Designing a minibinder against a Beijerinckiaceae single-strand binding protein

A phenylalanine on a loop, with an arginine for a neighbor, marks a site otherwise built mostly from strands. The target is the single-strand binding protein/primosomal replication protein n from Beijerinckiaceae, and the binder has 63 residues in two helices. Every statement about binding comes from a prediction, with structures and outcomes alike computed rather than measured.

Target sequence: MSAVVLVSGTLFRAPERKTSKAGRSYVSTTLREREGTEARFWQVTAFSDHVIEEFLRLSEGDAIAVQGQFRAELYDSTNGPRISLSVVADHVLVLNQPKKKREPKPPDRKNSQPVRYGDPRPFDDDVSF

Starting binder: SPEIEEKRFELFIYNNRILDGLEKLDAGGLSKEERARIDAEIDATQTKTVNTMIELAALLAAQ

Computed backbone of the complex, before any changes:
């Protein structure tokens, strides 16, 4: 039985869906865990479709927690030993959903005119089904 | 098994490269071109890492 970990931090790189040589869909990304004035990096991989979809909704800088199978390995570097930390994520949680500033909307495809407002749907006019 | 140990060693090498690149990006002070090069190197190495992880899992399942 492998160790399981729950770790929180921020996404350091935007997640992207990729396909392995064997044909498996995955996301590979990096979680930055703050530790005082220093950071630790976790290599995060997800193979489960629902976890992949959760990751694809996220952006660099989002605060998250990941849970999954944990591996740590010691490696020698020119500055002494360092630890490689990795998780195969079975779960991801968004910890803080920042309120995104919306860019000023160019004229809405239906709202190129001054808004006389309260009407939410001046462009519901031409749906062909 | 020598095949399993080879894959574990590959993962070790890839993880070292990724961490070195990430630390450079985090430290800052890089030109736009240097950041792009390091980012591309990290991305390519992460792809190799995942392929090696999958191969290793297959070897372990066959034991």
């Amino acid at each position: 039985m492998s160790a399981v970990v729950l770790v929180s931090g921020t996404l350091f790189r935007a997640p992207e869906r990729k396909t392995s040589k064997a044909g498996r869909s995955y996301v590979s990304t990096t979680l930055r865990e703050r530790e005082g004035t220093e950071a630790r990096f976790w290599q995060v991989t997800a193979f489960s479709d629902h976890v992949i979809e959760e990751f694809l909704r996220l952006s660099e800088g989002d605060a998250i927690a990941v849970q999954g199978q944990f591996r740590a390995e010691l490696y020698d570097s020119t500055n002494g030993p360092r630890i490689s930390l990795s998780v195969v994520a079975d779960h991801v949680l968004v910890l803080n959903q920042p309120k995104k500033k919306r860019e000023p909307k160019p004229p809405d495809r239906k709202n190129s005119q001054p808004v006389r407002y309260g009407d939410p749907r001046p462009f519901d006019d031409d749906v062909s089904f | 098994s020598p095949e399993i140990e080879e894959k574990r060693f590959e993962l070790f090498i890839y993880n070292n490269r990724i961490l070195d690149g990430l630390e450079k990006l985090d430290a800052g002070g890089l030109s736009k071109e240097e950041r792009a090069r390091i980012d591309a190197e990290i991305d390519a190495t992460q792809t190799k890492t995942v392929n090696t992880m999958i191969e290793l899992a297959a070897l372990l399942a066959a034991q």

Each round mutates the baseline, meaning the best binder so far. Mutated positions always belong to the binder.

1. Q: E23 forms a salt bridge with target R82, and I42 rests against target R13. What do E23H and I42E do? A: The pair underperforms in silico. H23 lies against target F41 and R82 without the bridge, while E42 only grazes R13. Either loss could be responsible.

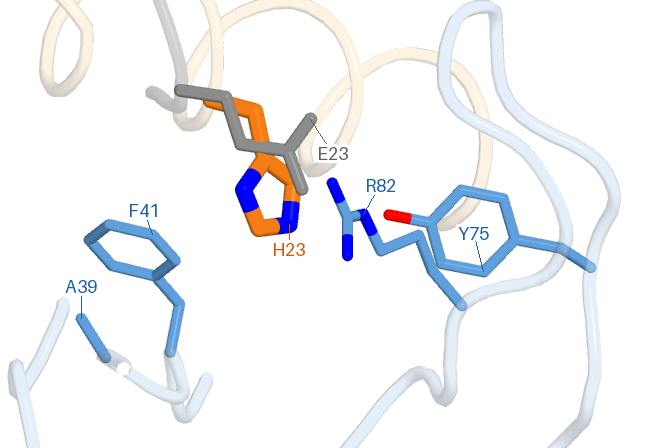
E23H beside target F41 and R82, with the old side chain gray, the new one orange and target residues blue. Each close-up shows one of several predicted models, with close polar atoms joined by dashes; some don't hold up in repeat predictions, and the text doesn't count them.

2. Q: D39 pairs with the charge of target R13, which I42 also touches. How do D39T and I42M fare? A: Predicted binding is much weaker, and the binder cannot be placed reliably. Changing two partners of R13 together may loosen an anchor for helix 2.

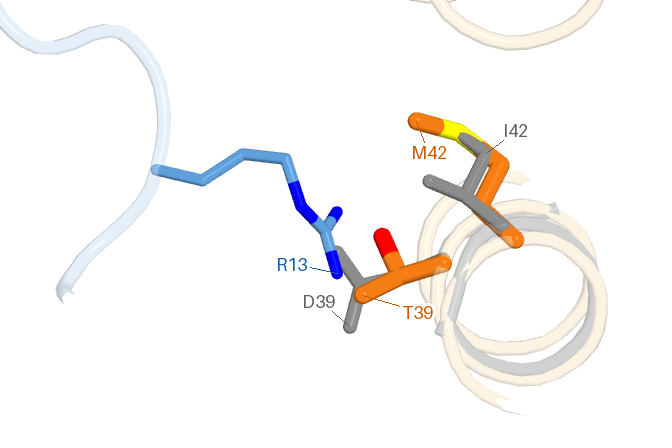
D39T and I42M near target R13, overlaid on the baseline pose.

3. Q: D26 touches target F12 and F41 and makes a salt bridge with target R32. What follows from D26L? A: It is computed to be unfavorable. Leucine keeps only the F41 contact, suggesting that extra hydrophobicity cannot replace the charge pair, even beside aromatic rings.

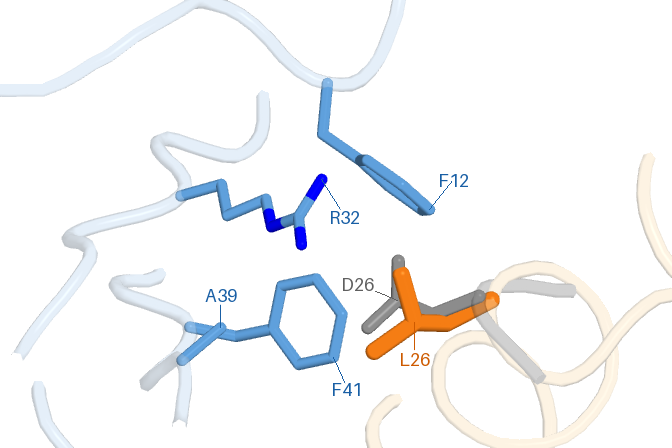
D26L with target F12, R32 and F41.

4. Q: V50, on helix 2, sits against target Y26 and F47. What happens with V50E? A: The variant underperforms badly in silico. No dependable complex emerges, plausibly because a carboxylate is costly to strip of water against aromatic side chains.

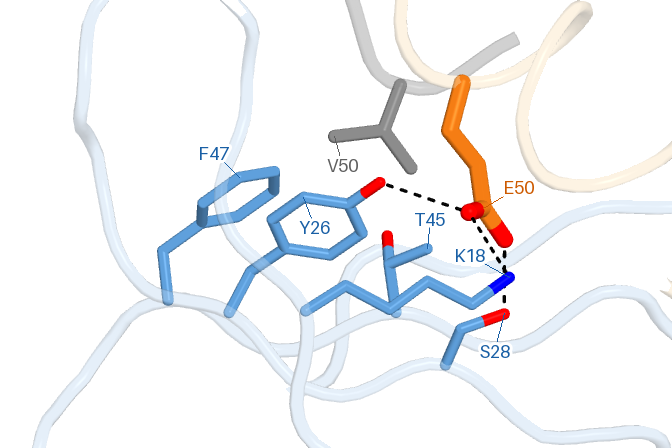
V50E with target Y26, T45 and F47.

5. Q: L25 touches target F12, and N51 hydrogen-bonds to the backbone of target K21. What comes of L25V with N51H? A: Predicted binding is far weaker. Both residues still touch their partners, but the hydrogen bond disappears, and target R13 trades its salt bridge from binder D39 to D43. The missing bond may matter, though neither mutation is tested alone.

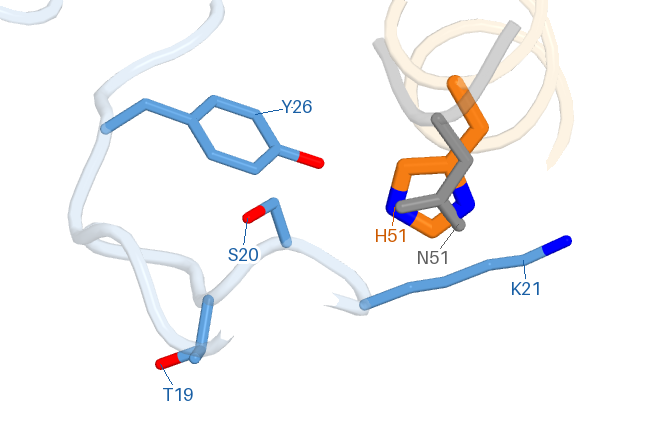
N51H near target S20 and K21.

6. Q: E23 pairs with target R82, while I54 leans on target R24 and F47. Where do E23K and I54M lead? A: Together they are computed to be unfavorable. K23 puts a positive charge beside R82, and M54 exchanges F47 for target S20. Repulsion and lost aromatic contact are both plausible costs.

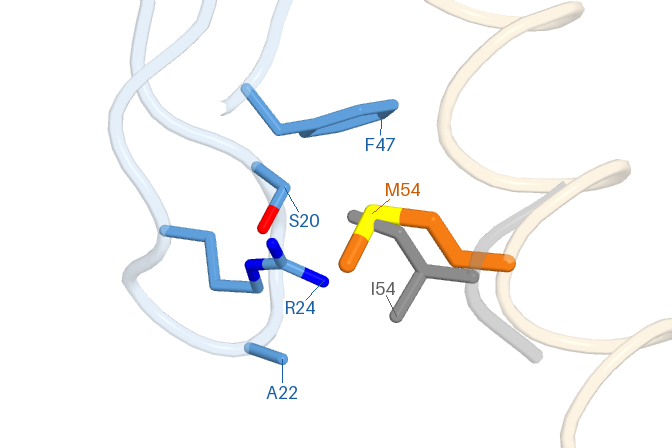
I54M among target S20, R24 and F47.

7. Q: V50 contacts the rings of target Y26 and F47. How does V50W compare? A: Predicted binding is much weaker, with no trustworthy arrangement of the chains. Tryptophan is probably too bulky for this space.

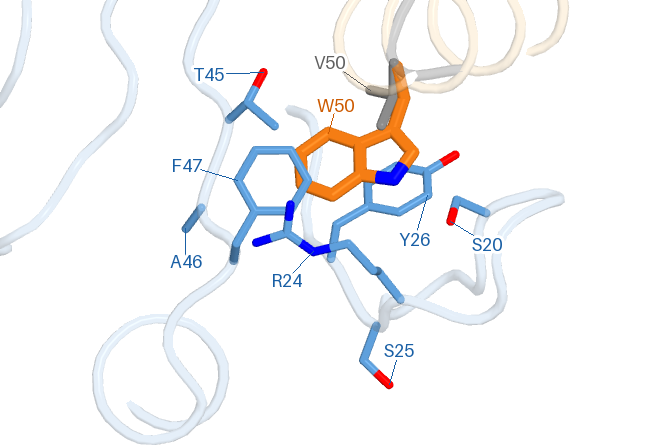
V50W near target Y26 and F47, overlaid on the baseline pose.

8. Q: L19, on helix 1, only brushes target F41, Q43, Y75 and I83. What does L19R do? A: It is computed to be strongly unfavorable. The new arginine lies near target R82, so repulsion is a likely cause. A lightly engaged position can still be sensitive to charge.

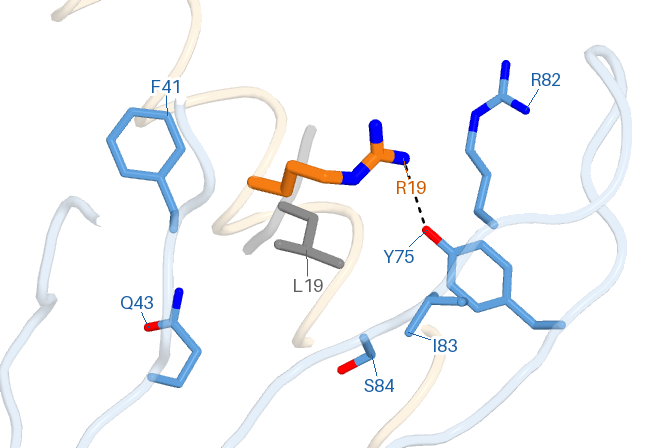
L19R with target F41, Y75 and R82.

9. Q: L22 nestles against target F12, T30 and F41. What is the effect of L22T? A: It outperforms the start in silico and becomes the baseline. Threonine keeps both aromatic contacts, while binder E23, Q46 and M53 gain contact with target F41, S28 and T45, respectively. The smaller side chain may let both helices settle closer.

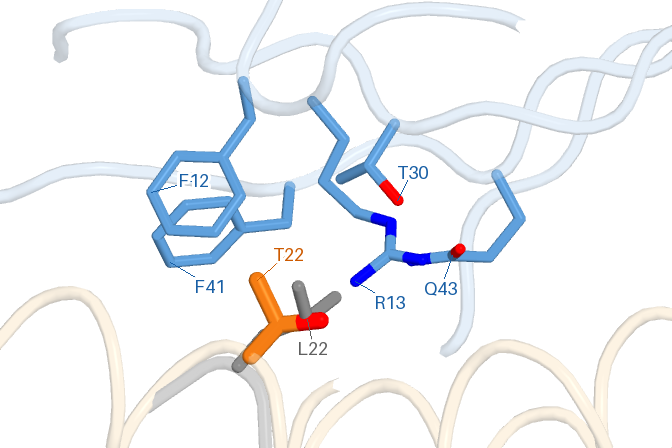
L22T with target F12, T30 and F41.

10. Q: I42 touches target R13, and I54 touches target R24 and F47. How do I42K and I54V perform? A: Predicted binding is weaker. V54 retains both partners, but K42 leaves R13 to hydrogen-bond with target T30, and binder Q46 loses target S28. The lysine seems the likelier cause, although this round cannot separate them.

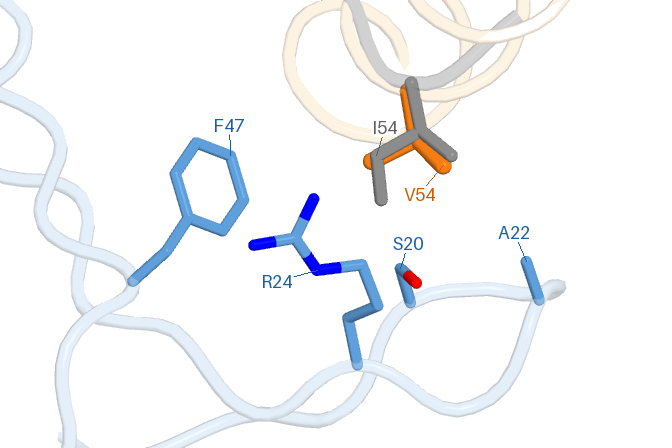
I54V beside target R24 and F47.

11. Q: T22 meets target F12 and F41, E33 has no lasting target contact, and N51 bonds to the backbone of target K21. What about T22L, E33S and N51D? A: The trio underperforms in silico. D51 keeps the bond and L22 reaches target T30, but binder E23 loses F41 and binder M53 loses target T45 and F47. This partly reverses round 9, consistent with leucine crowding the interface.

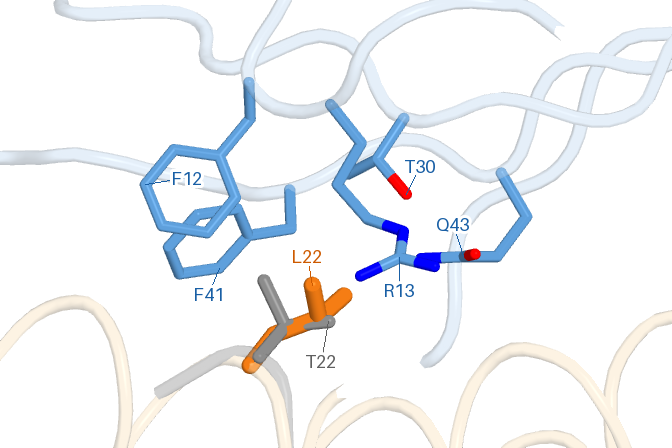
T22L among target F12, T30 and F41.

12. Q: With T22 against target F12 and F41, and N51 against target K21, what do T22M and N51E bring? A: The combination is computed to be highly unfavorable. M22 adds target R13 and T30, and E51 adds target S20 while keeping the backbone bond. However, binder I18, E23 and M53 each lose packing, so the longer side chains may hold their neighbors away.

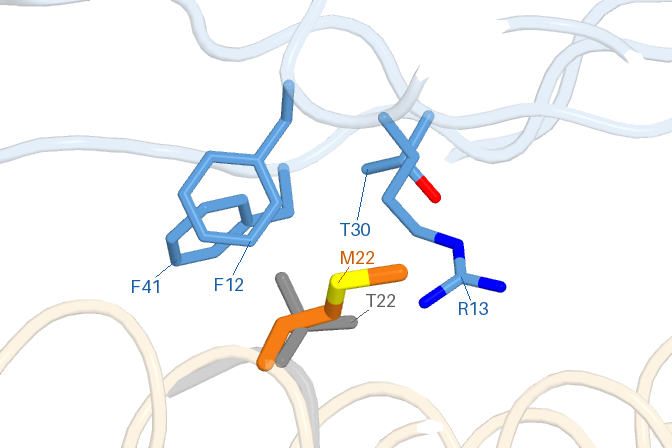
T22M with target F12, R13, T30 and F41.

13. Q: R8 sits near target R71, and T49 has no regular target partner. What results from R8Y and T49F? A: Predicted binding is stronger, and both mutations join the baseline. Y8 rests on R71 and F49 on target Q43. Binder F12 gains target E73 and S84, and binder N15 bonds to the backbone of target L85. Relieved repulsion, added packing or both could explain the gain.

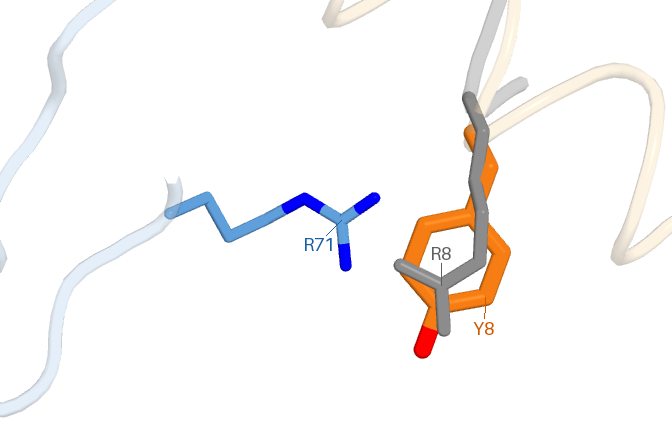
R8Y beside target R71.

14. Q: T47 lightly touches target K18 and Y26. How does T47E fare? A: Predicted binding is essentially unchanged, and the baseline keeps T47. Glutamate merely skims Y26 and forms no salt bridge with K18, suggesting a peripheral position.

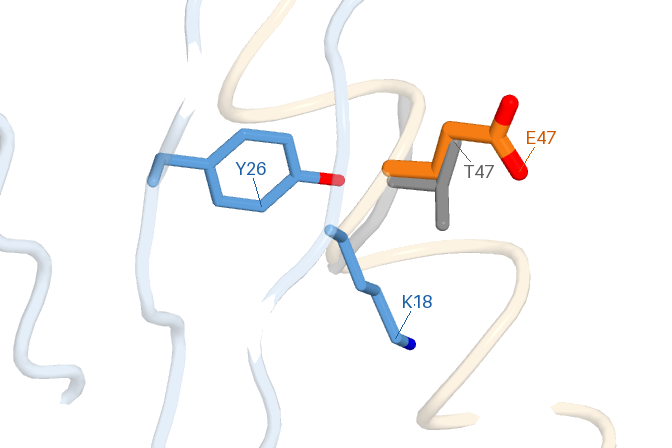
T47E with target K18 and Y26.

15. Q: R37 makes no persistent target contact, Q46 touches target S28 and hydrogen-bonds to target T30 and Q43, and V50 meets target Y26 and F47. What do R37S, Q46M and V50A do? A: They outperform the baseline in silico and are all carried forward. M46 lies along target R13, S28, T29 and Q43, while A50 keeps only Y26. Binder N15 and E23 gain hydrogen bonds to target Q43 and N79, respectively. Flexible methionine and small alanine may fit the strands more closely, but no single mutation can take the credit.

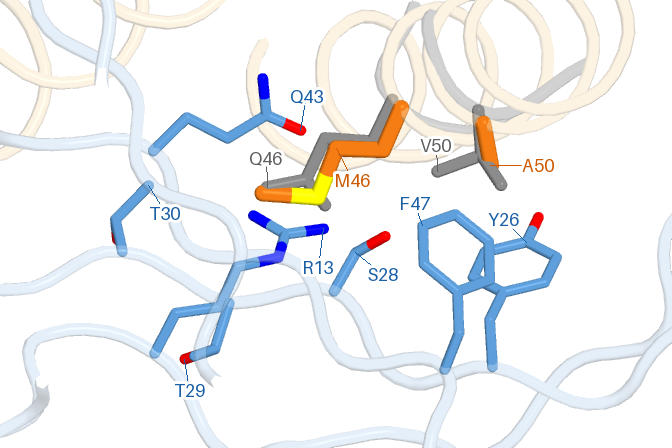
Q46M and V50A with target R13, Y26, S28 and Q43.

16. Q: D43 forms salt bridges with target R13 and K18, M46 spans target R13, S28, T29 and Q43, and I54 meets target R24 and F47. What follows from D43Y, M46R and I54M? A: The variant underperforms heavily in silico and has no reliable placement. Removing an acid while adding a positive charge near R13 probably upsets the electrostatics, though there are no contacts to confirm it.

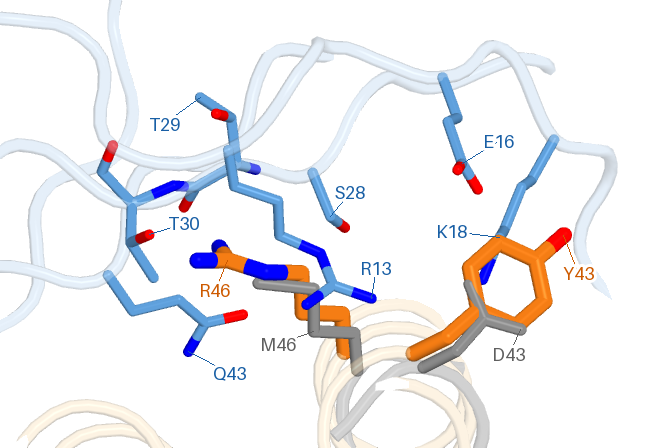
D43Y and M46R near target R13, K18 and Q43, overlaid on the baseline pose.

17. Q: I42 still rests against target R13. What does I42K do alone? A: Predicted binding is far weaker, and the model yields no convincing complex. Lysine probably sacrifices nonpolar packing and repels the arginine. The milder loss in round 10 suggests that the cost depends on the surrounding sequence.

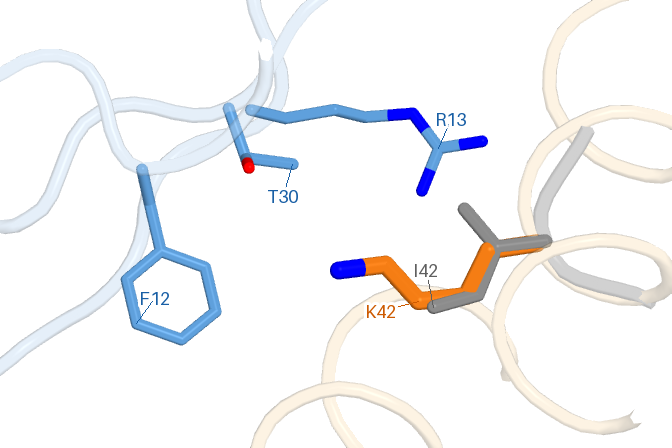
I42K near target F12, R13 and T30, overlaid on the baseline pose.

The best design comes from round 15. It carries R8Y, L22T, R37S, Q46M, T49F and V50A, and its predicted binding is far stronger than that of the start.

Final binder: SPEIEEKYFELFIYNNRILDGTEKLDAGGLSKEERASIDAEIDATMTKFANTMIELAALLAAQ

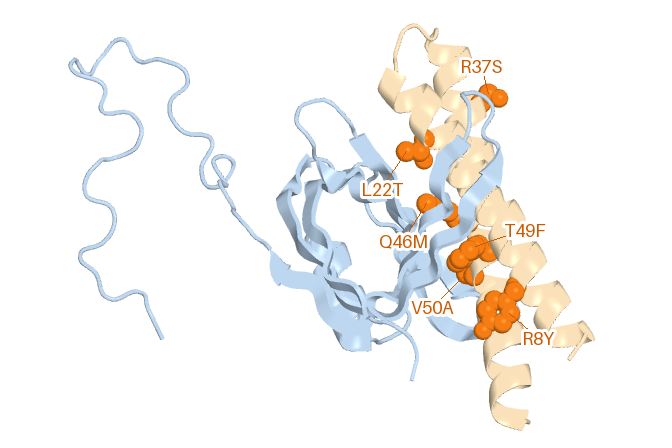
The final complex, with the target pale blue, the binder pale orange and side chains that differ from the start as orange spheres.

On binder helix 1, the predictions favor compact threonine at 22, over leucine, against target F12 and F41, with acids at 23 and 26 to meet target R82 and R32. Binder L19 and L25 add hydrophobic contact around the same rings. Binder F12, N15, N16 and D20 engage the strands around target Y75 and S84, although these positions go untested.

On helix 2, they favor acids at 39 and 43 and isoleucine at 42 around target R13, a residue at 51 that hydrogen-bonds to the backbone of target K21, and a branched hydrophobe at 54 against target F47. Aromatics at binder positions 8 and 49 are supported as a pair, and methionine at 46 with alanine at 50 only as a set that includes R37S.

The predictions argue against positive charge at binder positions 19 and 42, and probably 23 and 46, all near target arginines. They also disfavor replacing the acid at 26 with leucine, or putting an acid or a bulky ring at 50. Overall, they favor acids facing the target's basic residues and modestly sized, uncharged side chains at 22 and 50 against its aromatic patches.